The target is a DUF4364 domain-containing protein from Clostridia.

Target sequence: MEFDAFDEGIELGGLRNRDEIRLLICYILRAVDAPISKQNLNDSMLQDGLANYFEINQAISELLKNGTIDMDIDENGEELLTATEKGKEIADILETSLPKTVREKAVNSAIKLMTLAKTMRENKIETVSAPGGGYYVTFSLMNGDEALMKLTIFVADSMQLEAVKKNFLNDPVKLYSSIITALTI

Starting nanobody, numbered sequentially along the chain: QVQLVESGGGSVQAGGSLRLSCAASGVTLSNFNIGWFRQAPGKQREFVAAIIRIDGDTYYADSVKGRFTITRDNAKNTMYLQMDSLKPEDTAVYYCNANRRGSRIYLLQYWGQGTQVTVSS

This is the structural model for those sequences.
């Protein structure tokens, strides 16, 4: 019988009830804090074993109906989800109620979704030649109109310049996460 | 100093009712998300019910929906959990919680000390 596959789509230790799934969606959308596609949310939660497809989509429908999340449609017809202020408060409740391992999976899903859903649009790299040689390079990690981080470093030559630009563009959220971890212990 | 103090726990037969209270001092509960959590022996703490700060909407765990009701009395700075149609699986220590996000990385929260609820068959 093929419908046992719905239960097999959830890893051991995944979420088991609709209330927790709804709260987790709000947590992820708050952490991303940018419009993300309904399909990308589904795929990320499925990949990390947080819930199955039917549970996720029922939860999205309920959250839209009660104003906890919003949906906009972009110029290509893609359905984009965001957390409302109410939804962000629900995410704070989730932070107090879930095991640490589940919270860590949700953070990982949110980081992946930031990379996928937004492409880090308008992340800026500004370069200025230094008077004695080398460059000052400024990285701006944006989440919508808000700057999460603005970082200026000196690099000694053009080889270093290209390396830091490449590594920033490859995974800017990982850089931010590493810095926050180092500064907050 | 901030304190959350639960009361109203006790023993009751299955099908009975209890009302838990959580009185707050040192904070104004209307400035927080508030809720109830419970922990049975050997199990992880689980969410029971909450009131969202912004609009006062309530949320319930599926296992208690329709049986439990969370409320708040702002004049008394107290939250309540009305528990009806109690079942043996509701047996746990019940904790009240108040939380408010202060920054992107800082969640301010306070916990009560817990009150025991025992439901016998």
């Amino acid at each position: 019988m093929e419908f046992d596959a719905f239960d097999e789509g959830i890893e051991l230790g995944g979420l088991r009830n609709r209330d927790e799934i709804r709260l987790l969606i709000c947590y992820i959308l708050r952490a991303v804090d940018a419009p993300i596609s309904k399909q990308n949310l589904n795929d990320s939660m499925l990949q990390d074993g947080l819930a199955n497809y039917f549970e996720i989509n029922q939860a999205i429908s309920e959250l839209l109906k009660n104003g906890t999340i919003d949906m906009d449609i972009d110029e290509n017809g893609e359905e984009l989800l965001t957390a409302t202020e109410k939804g962000k408060e629900i995410a704070d409740i989730l932070e107090t109620s879930l095991p640490k391992t589940v919270r860590e999976k949700a953070v990982n899903s949110a980081i992946k979704l930031m990379t996928l859903a937004k492409t880090m649009r308008e992340n800026k790299i500004e370069t200025v030649s230094a008077p004695g040689g080398g460059y000052y390079v400024t990285f701006s990690l944006m989440n919508g109109d808000e700057a999460l981080m603005k970082l200026t470093i000196f690099v000694a030559d053009s080889m270093q310049l290209e390396a830091v630009k490449k590594n920033f563009l490859n995974d800017p959220v990982k850089l931010y996460s590493s810095i926050i971890t180092a500064l907050t212990i | 100093q901030v304190q959350l103090v639960e009361s109203g726990g006790g023993s009751v037969q299955a099908g009975g009712s209890l009302r838990l209270s959580c009185a707050a001092s040192g904070v104004t509960l209307s400035n927080f998300n508030i809720g109830w959590f419970r922990q049975a022996p050997g199990k992880q703490r689980e969410f029971v019910a909450a009131i969202i700060r912004i609009d006062g909407d309530t949320y319930y765990a599926d296992s208690v929906k329709g049986r439990f009701t969370i409320t708040r009395d702002n004049a008394k700075n107290t939250m309540y959990l009305q528990m009806d149609s109690l079942k043996p699986e509701d047996t746990a220590v019940y904790y009240c919680n108040a939380n408010r996000r202060g920054s992107r990385i800082y969640l301010l929260q306070y916990w009560g000390q817990g009150t025991q609820v025992t439901v016998s068959s």

All structures and effects on binding described here come from calculation, not from experiment.

The first candidate is I52T/R53K/N97D. In the binder's CDR2 loop, I52 rests against target I90 and I93 and R53 forms a salt bridge with target E89, while N97 in CDR3 has no stable contact. Predicted affinity falls relative to the start. The calculation cannot place this variant reliably, so its contacts are unknown. Threonine may cover the two isoleucines poorly, and lysine may not reproduce arginine's geometry.

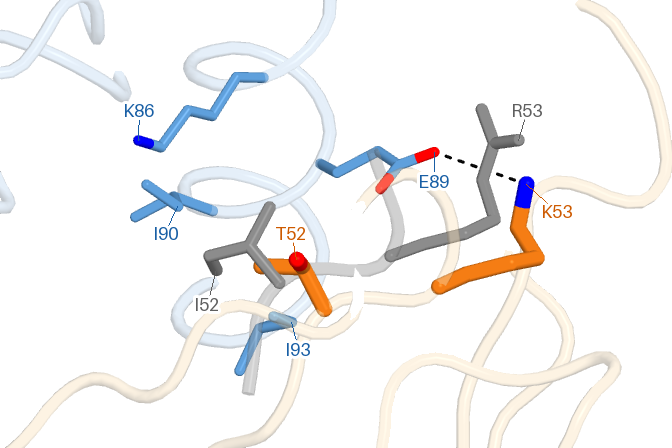
I52T and R53K near target K86, E89, I90 and I93, with old side chains in gray, new ones in orange and target residues in blue. Only one of the repeated predictions is pictured each time, with dashes for its possible hydrogen bonds; some don't hold up in repeat predictions, and the text doesn't count them.

N33K/D55Y also begins from the starting design. Binder N33, in CDR1, hydrogen-bonds to target E89 and touches I93, and binder D55 pairs with target K86. The calculation disfavors the pair and gives no dependable pose. A lysine near a glutamate looks attractive, but it may be too long for the space that asparagine occupies.

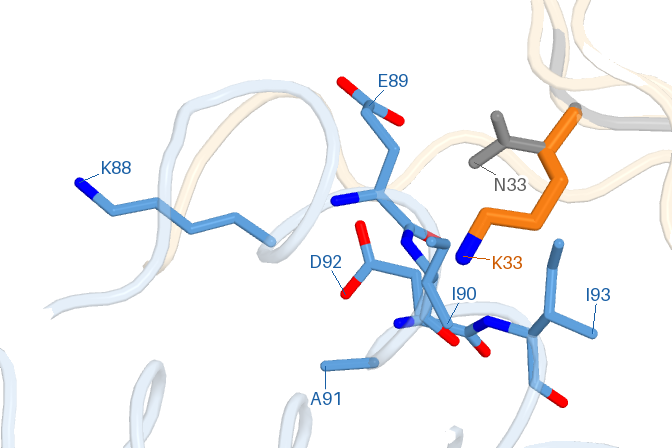
N33K overlaid on the earlier pose, near target E89, D92 and I93.

N33R/I52V/D55L/N99D alters the binder's contacts with target E89, I90, I93 and K86, along with N99 in CDR3, which only grazes target D92 and I93. Predicted affinity is lower, and the placement is uncertain. Leucine cannot keep the salt bridge to target K86, and the new aspartate could repel target D92, but the four mutations cannot be judged separately.

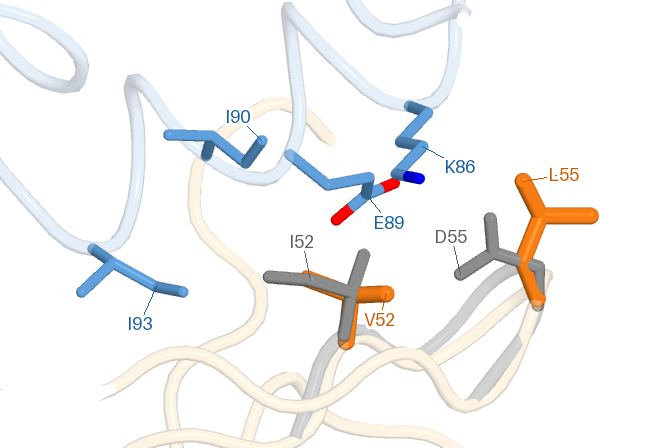
D55L and I52V overlaid on the earlier pose, with target K86, E89, I90 and I93.

In N33Q/R53G/Y59F, both polar partners of target E89 change, as does binder Y59, a CDR2 residue lying against target K86 and I90. Predicted affinity falls. No trustworthy structure emerges, but glycine necessarily gives up the salt bridge, and the longer glutamine may misplace the hydrogen bond.

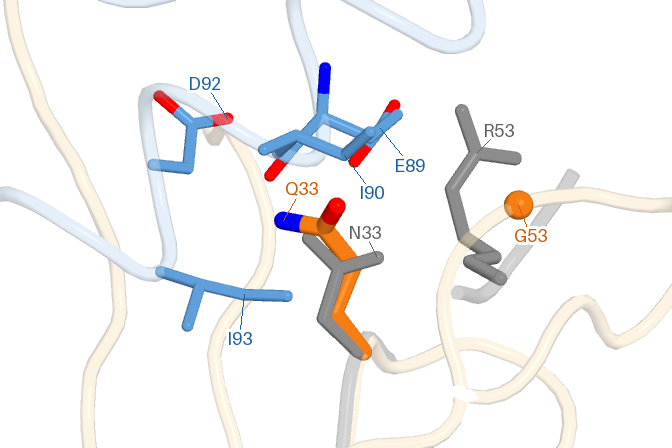
N33Q and R53G on the earlier pose, beside target E89, I90, D92 and I93.

Next comes I54K/D57E/R101E. In CDR2, binder I54 touches target E85 and E89, and D57 pairs with target K86. In CDR3, R101 forms salt bridges with target D92 and E95, close to target R30. This candidate is disfavored, and its pose is unresolved. A glutamate at 101 would face two acidic residues, which plausibly outweighs any attraction to R30.

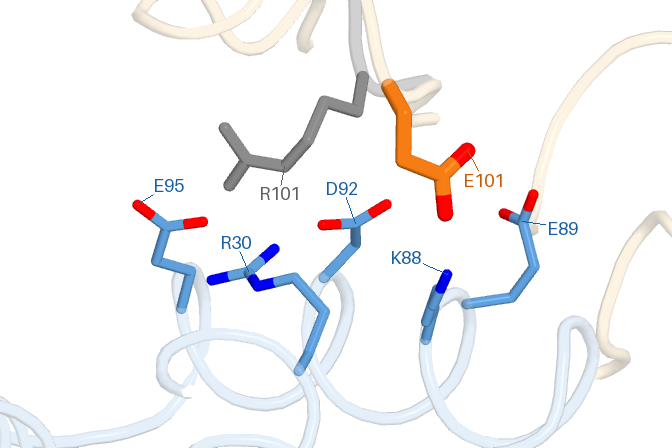
R101E on the earlier pose, near target R30, D92 and E95.

A50I/D55H/I105G changes binder A50, a CDR2 residue touching target I93, together with D55, the partner of target K86, and I105 in CDR3, which has no lasting contact. Predicted affinity rises, and this becomes the running best. I50 reaches target I90, I93 and L94, while H55 and G105 make no stable contact. In the binder's framework, F37 gains target I93 and L94, and F47 gains target D19. Fuller coverage of the hydrophobic patch probably offsets the lost salt bridge.

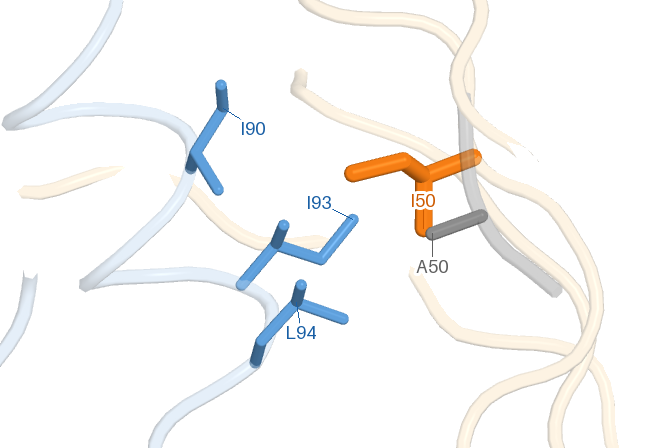
A50I with target I90, I93 and L94.

On that background, N33T/I50A/H55D/G105A reverses two mutations and makes two others. Binder N33 contacts target E89 and I93, I50 covers the hydrophobic patch, and H55 and G105 are unengaged. The calculation favors this candidate, which is carried forward. T33 keeps the hydrogen bond to target E89, A50 touches only target I93, and D55 recovers its salt bridge. Framework K65 also gains one with target D19. The design now differs from the start only by N33T/I105A, so that pair is beneficial in the model. T33, which touches the target, is the likelier contributor.

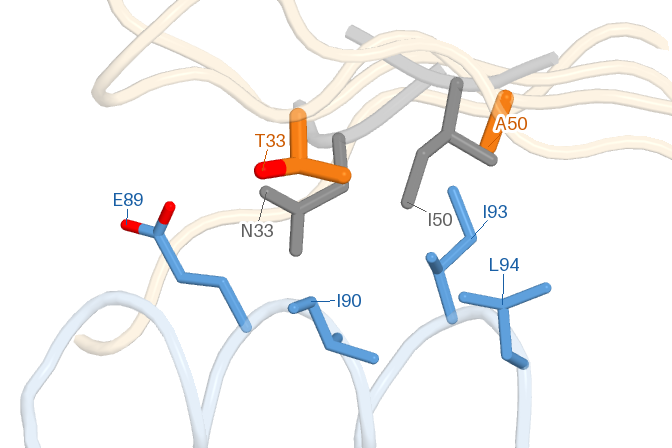
N33T and I50A with target E89, I90, I93 and L94.

I34T/R53S/I54V/A105G follows. Binder I34 in CDR1 brushes target I93, R53 pairs with target E89, I54 lies against target E85, K86 and E89, and A105 has no regular partner. Predicted affinity falls sharply, with no reliable pose. Loss of the R53 salt bridge is a reasonable suspect, since the earlier candidates that replace this arginine also lose ground.

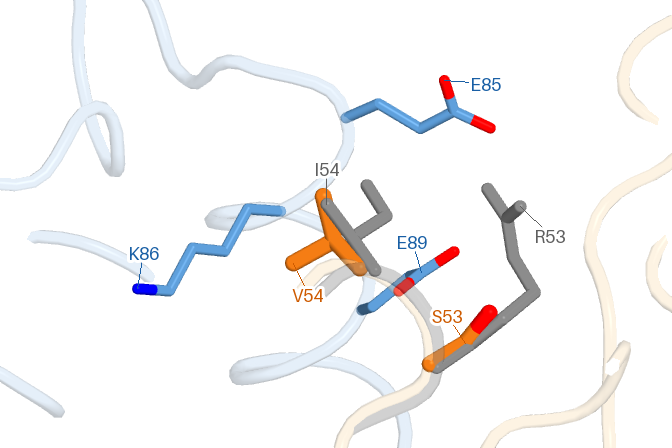
I54V and R53S on the earlier pose, with target E85, K86 and E89.

T33K/R53K/Y59R replaces the binder's two polar links to target E89 and the tyrosine resting on target I90. The calculation strongly disfavors it and cannot settle on a placement. Positive charge near E89 seems insufficient in itself, and arginine at 59 would trade an aromatic ring for a charged group beside a hydrophobic surface.

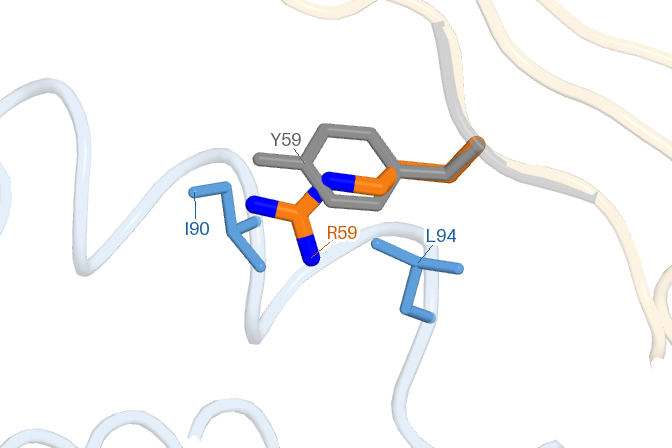
Y59R on the earlier pose, near target I90 and L94.

With A50V/D57P, the affected contacts are binder A50 on target I93 and the salt bridge from binder D57 to target K86. Predicted affinity is far lower, and the new contacts cannot be determined. Both alanine and isoleucine appear at 50 in favored designs, so suspicion falls more on the proline, which removes a charge and may distort CDR2.

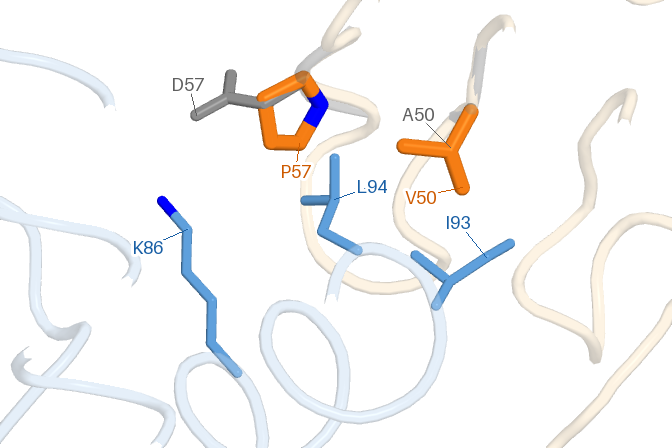
A50V and D57P on the earlier pose, with target K86, I93 and L94.

A50E/N99V changes the same alanine and the binder asparagine that skims target D92 and I93. Predicted affinity falls steeply. Although no credible pose is available, glutamate at 50 would probably bury a charge against the hydrophobic patch, giving up water without finding a partner. Valine's share is unknown.

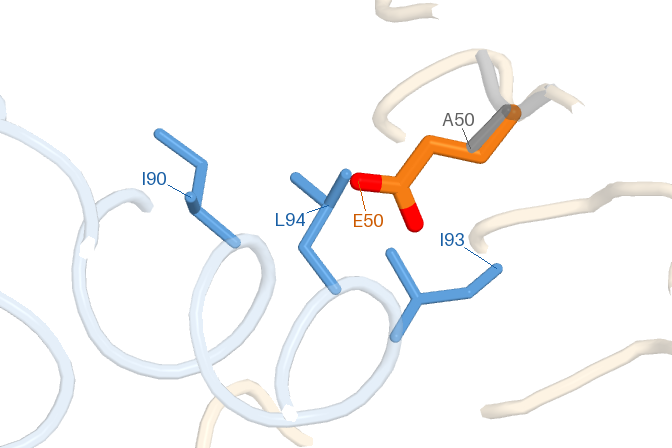
A50E on the earlier pose, facing target I90, I93 and L94.

I34M/A50I/I54Y is again built on N33T/I105A. Binder A50 touches target I93, I34 does so only faintly, and I54 contacts target E85, K86 and E89. Predicted affinity is higher, and all three mutations are kept. The binder shifts, with I50 now meeting target L94, Y54 retaining its predecessor's partners and M34 making no stable contact. Binder I52 moves from target E89 to K86, N99 settles against target I93, and R101 gains a backbone hydrogen bond with target E89. The larger side chains may seat the binder better, though none is tested alone.

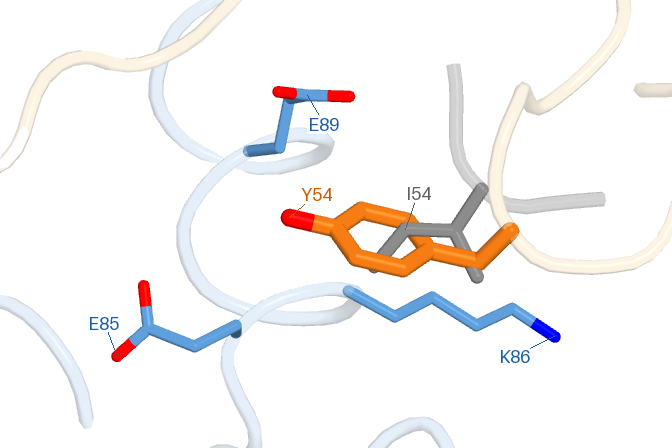
I54Y with target E85, K86 and E89.

In F32Y/D55H/R104N, only D55 has a steady partner beforehand, target K86; binder F32 in CDR1 and R104 in CDR3 have none. Predicted affinity rises, giving a new running best. None of the new side chains engages the target consistently, but the pose shifts again. Binder F37 gains target I93 and L94 and F47 gains target D19, while I52 loses target I90 and Y54 loses target E85 and K86. The same framework gains accompany the earlier candidate with I50 and H55, suggesting that this combination helps the framework approach the target.

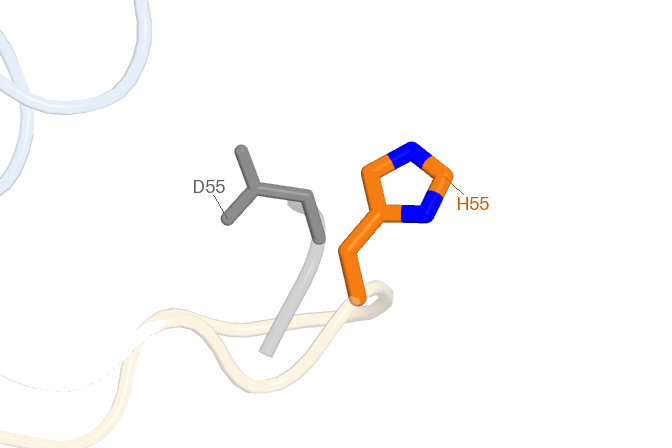
D55H, with the old binder laid onto the new pose and no target residue close enough to draw.

A105G/Y106K changes two CDR3 residues that lack stable target contacts. It is favored by the calculation and carried forward. Neither new residue acquires a partner, although binder R101 now lies against target R30 and loses its salt bridge to target E95. These contacts do not explain the gain.

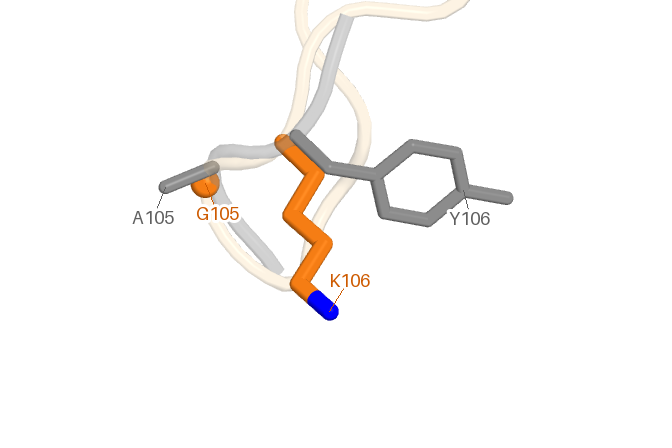
A105G and Y106K, with no target residue near enough to show.

T33N/I52H/N99R alters binder T33, hydrogen-bonded to target E89, I52, which now touches target K86 and E89, and N99, which shares target I93 with T33. Predicted affinity is much lower, and the complex has no dependable pose. Asparagine at 33 is tolerated in earlier designs, so a polar ring at 52 or a bulky charge at 99 is the more likely cause.

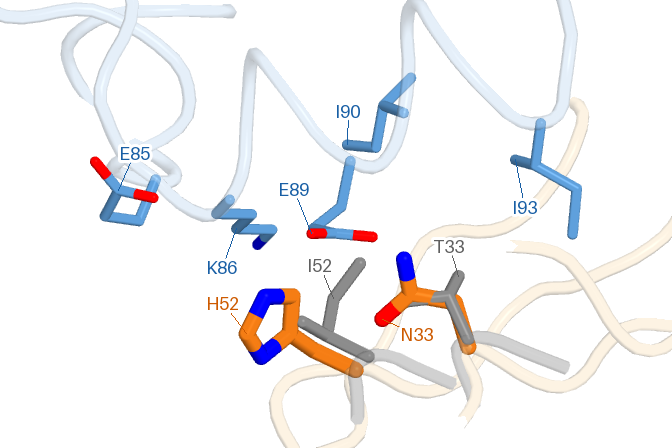
I52H and T33N on the earlier pose, near target K86, E89, I90 and I93.

The best design overall is the one completed by A105G/Y106K. It carries F32Y/N33T/I34M/A50I/I54Y/D55H/R104N/I105G/Y106K, and its predicted affinity is far higher than that of the start, with a confidently modelled interface.

Final sequence: QVQLVESGGGSVQAGGSLRLSCAASGVTLSNYTMGWFRQAPGKQREFVAIIIRYHGDTYYADSVKGRFTITRDNAKNTMYLQMDSLKPEDTAVYYCNANRRGSNGKLLQYWGQGTQVTVSS

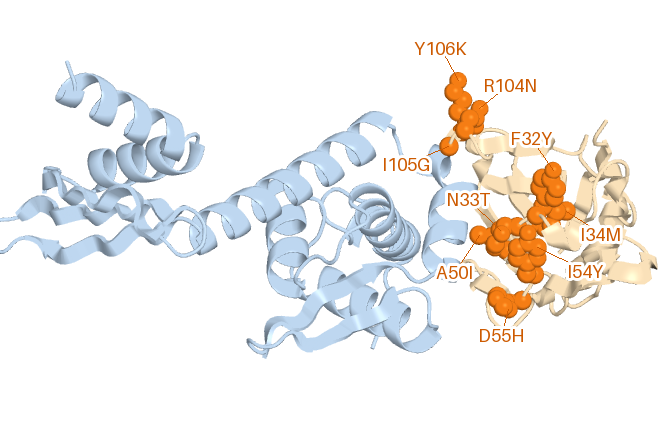
The whole final complex, with the target pale blue, the binder pale orange and side chains that differ from the start as orange spheres.

The predictions favor a binder that covers the target's helical patch of I90, I93 and L94 with nonpolar and aromatic side chains, here F37, F47, I50 and Y59, although alanine also serves at 50. Around that patch, they favor a short hydrogen-bonding residue at binder 33 and arginine at 53 for target E89, and arginine at 101 for target D92. Binder I52 and D57 lie against target K86, while binder Y59 and D62 make polar contacts with target R22. The salt bridge from binder position 55 is dispensable.

Disfavored candidates put long side chains at binder 33, acids at 50 or 101, or proline at 57, or they replace I52, R53, Y59 or N99. Every one of these mutations comes with others, so they are patterns to avoid rather than individually established effects.